Editing a nanobody against a Prevotella periplasmic protein

The target is a periplasmic protein from Prevotella, or possibly one domain of it: MKKIVLTMVALLSMNLAYAGSGIAAPADEAKVYDMSVNYRKLGMCLGLDYDQMDAVEMIHKRFCDDMMEAAAAEKDKQEELLQKAVLRDLRYMRAVLDQRQYRKYQQLLNVTLRNRGLIK

The starting nanobody, numbered sequentially along its chain, is: QVQLQESGGGLVQAGGSLRLSCAASGNVFFPRTAGWYRQAPGKEREFVAGIDFFGSTNYADSVKGRFTISRDNAKNTVYLQMNSLKPEDTAVYYCAVQTGRSSSSGGEYDYWGQGTQVTVSS

All structures and binding effects here are computed rather than measured, so they may be mistaken.

The first mutant of the binder is F29L+R101I. On this prediction, the pair would make binding much weaker. In the starting binder, Phe29 in CDR1 only grazes target Asp51, while Arg101 in CDR3 rests against target Tyr50 and forms a salt bridge with Asp51. The mutant cannot be placed reliably on the target. Losing the charge pair is a plausible cause, but the two edits cannot be separated, and neither is kept.

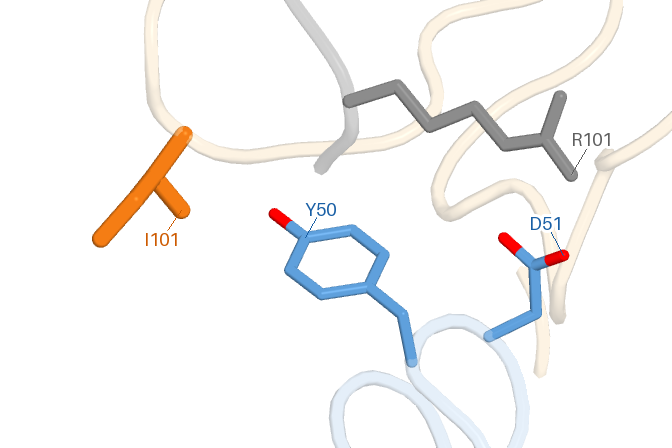
R101I overlaid on the earlier pose near target Tyr50 and Asp51, with the old side chain gray, the new one orange and target residues blue. Each close-up shows one of several predicted models, with close polar atoms joined by dashes; the text follows the consensus of the predictions, so the two can differ.

Next is G106P, in CDR3. Here the edit lowers predicted binding. Neither glycine nor proline makes lasting contact with the target, so the contacts do not explain the drop. Proline may restrict a backbone shape the loop needs.

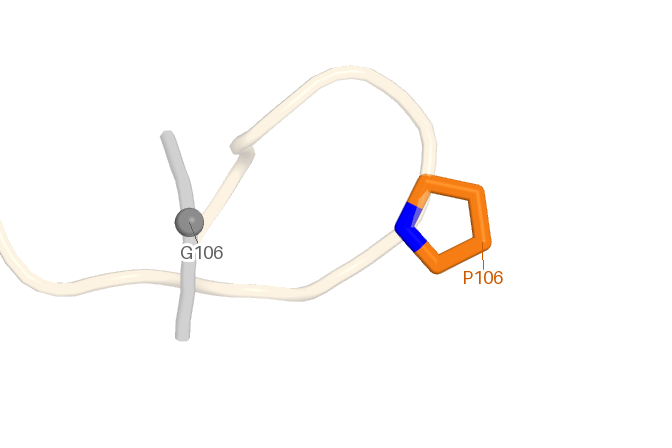
G106P, with the old binder overlaid on the new pose and no target residue near enough to draw.

Modelled engagement of the target by the V28I+P31I mutant intensifies. Binder Val28 only brushes target Asp51, and neither Pro31 nor the new isoleucines hold a steady contact. The pose shifts, however: binder Phe29 gains target Gln52 and Val96, while binder Phe30 leaves Asp51, Gln52 and Val96 for Met58. The edits may act indirectly, by reshaping CDR1. This mutant becomes the running best.

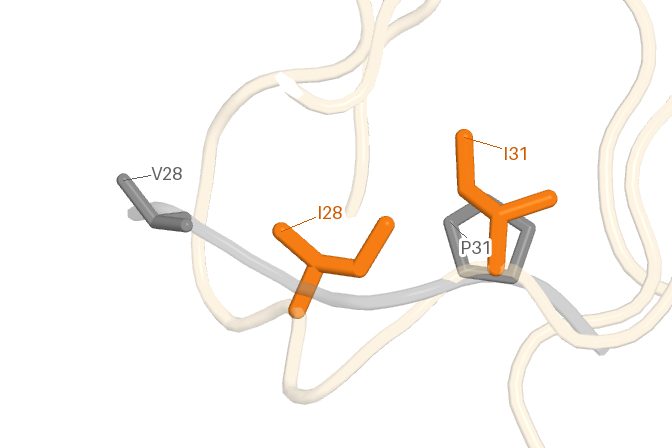
V28I+P31I, with the old binder overlaid on the new pose and no target residue near enough to draw.

If you make F29P+F54Y in this binder, predicted binding goes down sharply. Pro29 loses the contacts Phe29 makes with target Asp51, Gln52 and Val96, although binder Phe30 and Phe53 pick up Val96. In CDR2, Phe54 nestles among target Met58, Ile59, Arg62 and Tyr92, with a backbone hydrogen bond to Tyr92. Tyr54 gives up that bond and Ile59, and hydrogen-bonds to the Met58 backbone. The added hydroxyl may pull the ring out of position, though the proline could also be responsible.

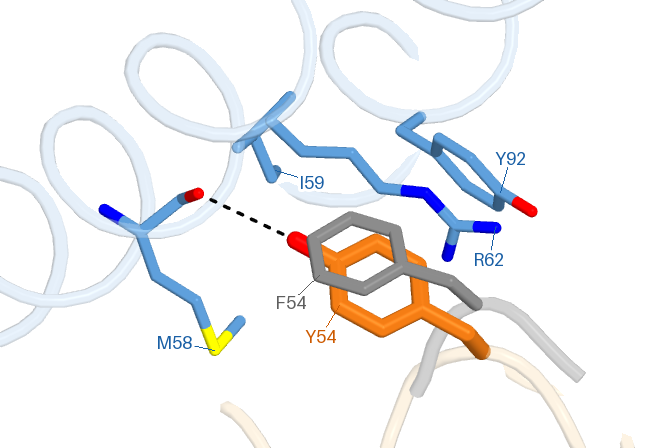
F54Y beside target Met58, Ile59, Arg62 and Tyr92.

In silico, F53R should greatly lower affinity for the target. Binder Phe53, in CDR2, lies against target Met58, Ile59 and Tyr92, and with arginine there no dependable pose emerges. This largely nonpolar patch probably offers little to repay the cost of burying a charge.

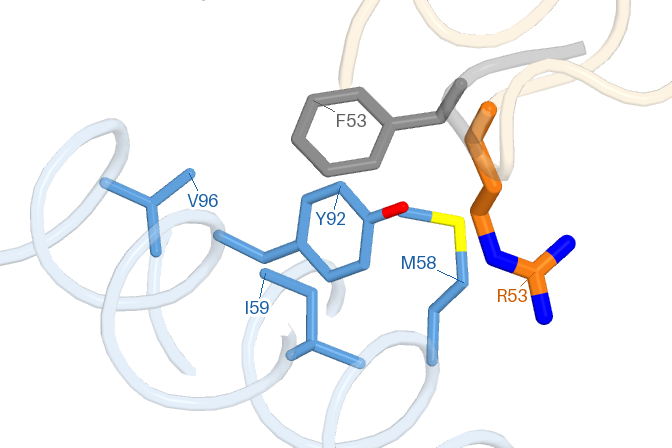
F53R overlaid on the earlier pose, with target Met58, Ile59, Tyr92 and Val96.

According to the prediction, the F54I mutant binds far worse than the running best. Ile54 still reaches target Ile59, Arg62 and Tyr92, but its backbone hydrogen bond moves from Tyr92 to Arg88, and both it and binder Phe30 lose target Met58. Being hydrophobic seems insufficient here, perhaps because a short, branched side chain cannot cover the same surface as a flat ring.

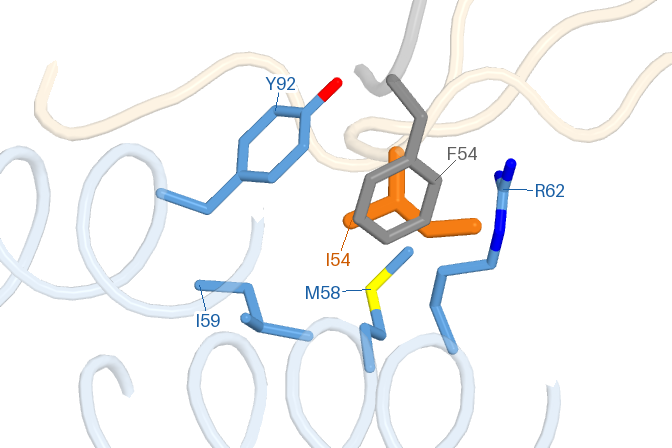
F54I beside target Met58, Ile59, Arg62 and Tyr92.

F54I+R101H would, on this prediction, make binding much weaker. In the running best, binder Arg101 meets target Asp54 through packing, a backbone hydrogen bond and a salt bridge. Histidine is shorter and mostly neutral, and the mutant has no trustworthy pose. Since F54I alone already does heavy damage, the histidine's share is unknown.

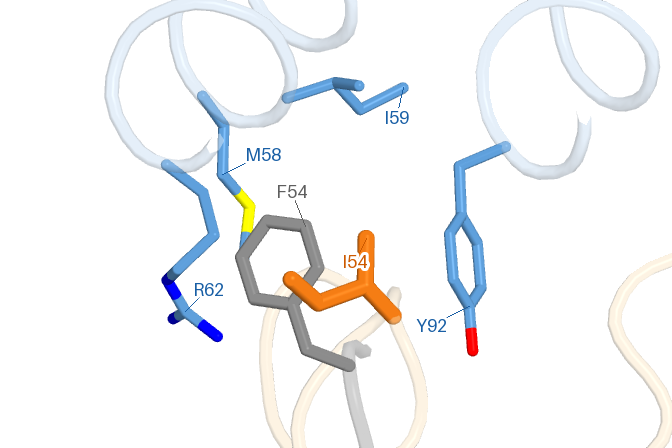
The F54I edit of F54I+R101H, with target Met58, Ile59, Arg62 and Tyr92.

Back in CDR1, F29V raises predicted binding. Valine keeps the contacts with target Asp51 and Gln52 but lets go of Val96, which binder Phe53 now reaches. The smaller side chain may let CDR2 settle more fully onto the nonpolar patch. F29V joins V28I+P31I in the running best.

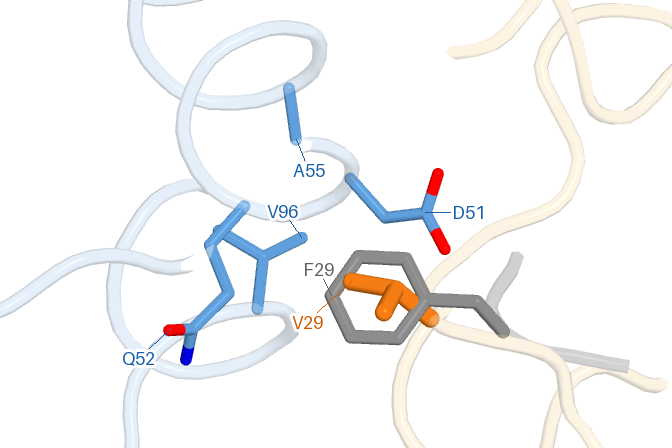
F29V beside target Asp51, Gln52, Ala55 and Val96.

Computed engagement of the target by the F53S+R101N mutant wanes steeply. Beforehand, binder Phe53 covers target Met58, Ile59, Tyr92 and Val96, whereas Arg101 now only skims target Asp54. The mutant's placement is uncertain. Trading the ring for a small, polar serine is the likelier cause, though it is not tested alone.

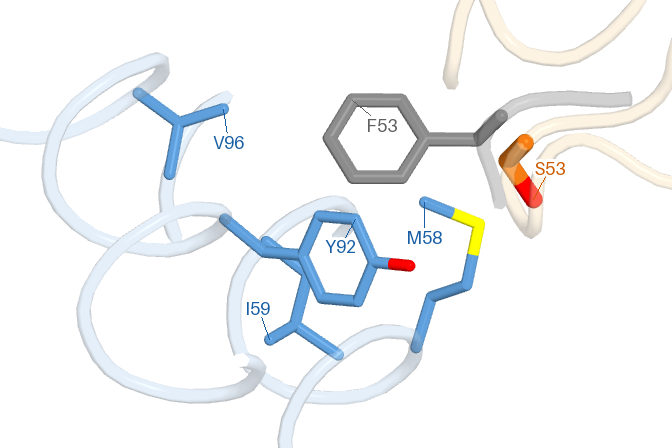
F53S overlaid on the earlier pose, with target Met58, Ile59, Tyr92 and Val96.

If you make R32M+R101V, binding is expected to go far down. Binder Arg32, in CDR1, forms a salt bridge with target Asp54 and leans on Met58, while binder Arg101 lightly touches the same aspartate. No convincing pose remains, possibly because the edits remove two positive charges beside an acidic surface.

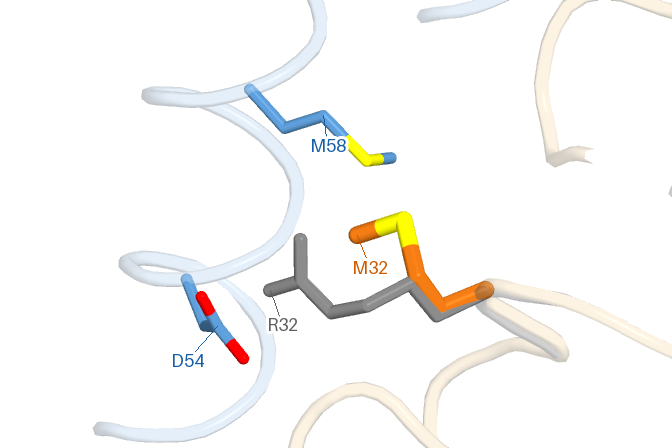
R32M overlaid on the earlier pose, with target Asp54 and Met58.

In silico, T57A+Q98R should raise affinity for the target. Neither binder position, 57 in CDR2 or 98 in CDR3, has a stable target contact before or after. Binder Arg101, however, gains a salt bridge with target Glu57. The edits may reposition CDR3, and extra positive charge may suit this acidic region, but neither edit can be credited alone. Both are carried forward.

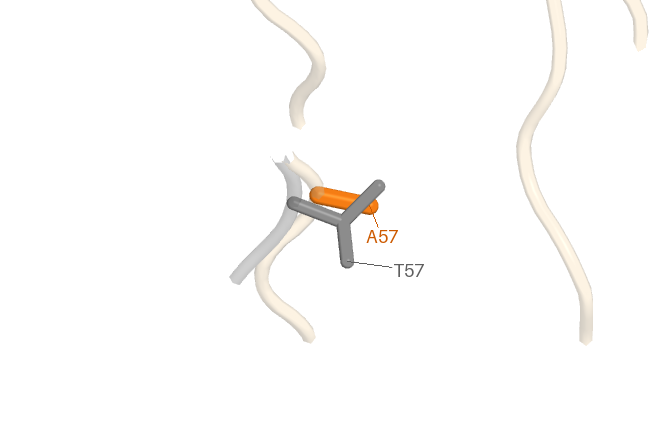
T57A, with no target residue near enough to draw.

According to the prediction, the F53H mutant binds far worse than the new running best. Where Phe53 spans target Met58, Ile59, Tyr92 and Val96, histidine retains only Met58. An aromatic ring is apparently not enough if it is smaller and polar.

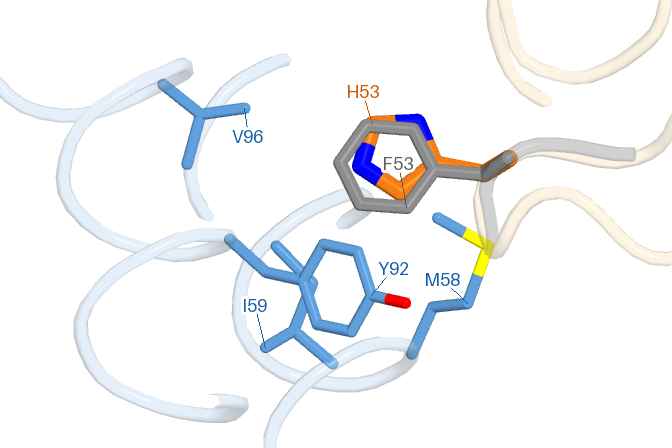
F53H beside target Met58, Ile59, Tyr92 and Val96.

On this prediction, V29K+F54I would make binding much weaker. Binder Val29 sits against target Asp51 and Gln52, where a lysine might in principle find a charge partner, but the mutant yields no reliable pose. Removing the Phe54 ring could explain the loss by itself, so this says little about lysine.

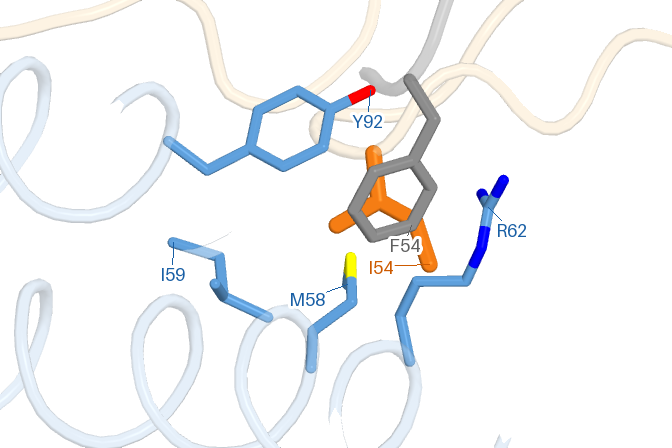
The F54I edit of V29K+F54I, with target Met58, Ile59, Arg62 and Tyr92.

Next is R32L. Here the edit lowers predicted binding drastically. Leucine might preserve some of arginine's contact with target Met58, but it cannot form the salt bridge with Asp54, and the binder no longer finds a clear position. That suggests the charge matters.

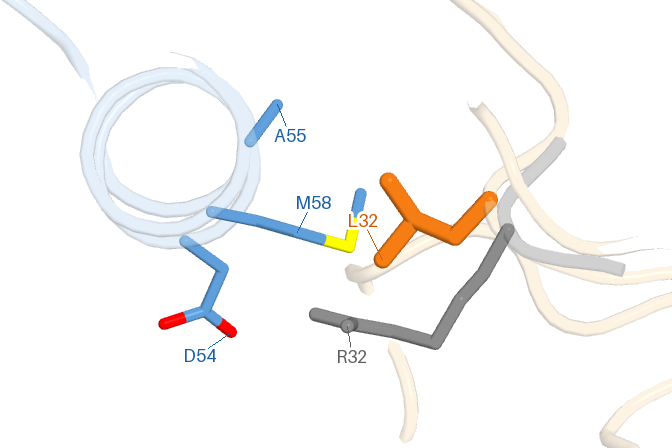
R32L overlaid on the running best's site at target Asp54, Ala55 and Met58.

Modelled engagement by the F54W+T99Y mutant falls off sharply. Trp54 touches the same target residues as Phe54 but lacks the backbone hydrogen bond to Tyr92. In CDR3, Thr99 has only a glancing contact with target Asp54, while Tyr99 presses against target Asp51 and hydrogen-bonds to it. The bulkier tryptophan may disturb the fit, though either edit could be at fault. New contacts do not guarantee a better design.

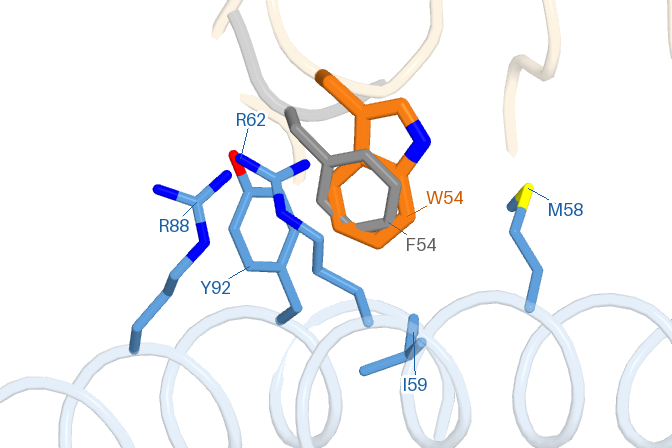
F54W beside target Met58, Ile59, Arg62, Arg88 and Tyr92.

If you make R32K in this binder, predicted binding goes down. Lysine keeps target Met58 but loses the salt bridge with Asp54, and binder Arg101 loses its own bridges with target Asp54 and Glu57. The drop is milder than with leucine, suggesting that charge helps but that arginine's reach and forked tip are needed to hold this network together.

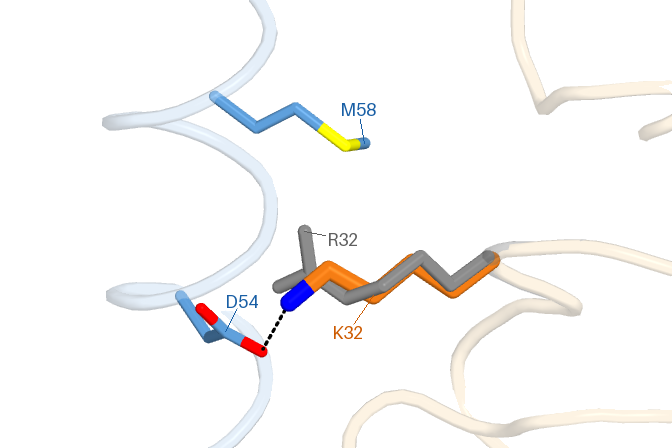
R32K beside target Asp54 and Met58.

In silico, F54M+G100A should greatly lower affinity. Binder Gly100 has no persistent target contact, while Phe54 sits among target Met58, Ile59, Arg62 and Tyr92. The mutant's pose is too uncertain to interpret. Flexible methionine may be a poor substitute for the ring, and alanine may also constrain CDR3.

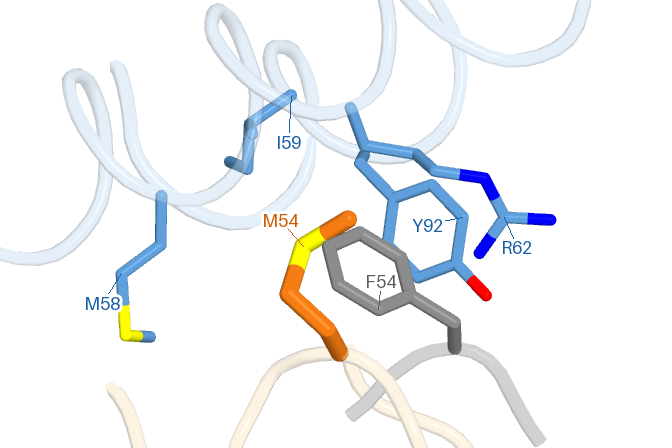
F54M beside target Met58, Ile59, Arg62 and Tyr92.

The best design overall carries V28I+F29V+P31I+T57A+Q98R and is predicted to bind far better than the start, with a confidently modelled interface: QVQLQESGGGLVQAGGSLRLSCAASGNIVFIRTAGWYRQAPGKEREFVAGIDFFGSANYADSVKGRFTISRDNAKNTVYLQMNSLKPEDTAVYYCAVRTGRSSSSGGEYDYWGQGTQVTVSS

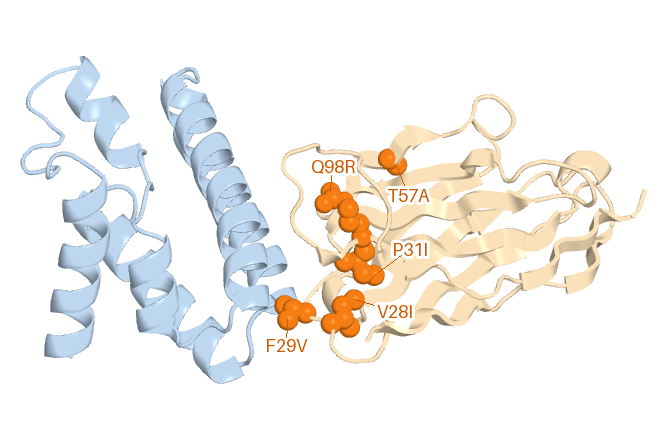
The final complex, with the target pale blue, the binder pale orange and the side chains that differ from the start as orange spheres.

The predictions favor a binder that lays two phenylalanines on the target's helices: Phe53 against Met58, Ile59, Tyr92 and Val96, and Phe54 against Met58, Ile59, Arg62 and Tyr92, with its backbone hydrogen bond to Tyr92. Avoid charged or polar residues at binder position 53 and isoleucine at 54. Tyrosine, tryptophan and methionine at 54 also fare badly, though each comes with a second edit.

Beside that patch, the predictions favor arginines facing the target's acids. Binder Arg32 pairs with target Asp54, and even lysine falls short there. Binder Arg101 bridges target Asp54 and Glu57 and looks worth keeping, although it is never edited alone.

In CDR1, valine is preferred to phenylalanine at position 29, against target Asp51 and Gln52, while binder Phe30 covers target Asp54, Ala55 and Met58. Away from direct contact, the predictions favor keeping the pairs V28I+P31I and T57A+Q98R, and avoiding proline at binder position 106.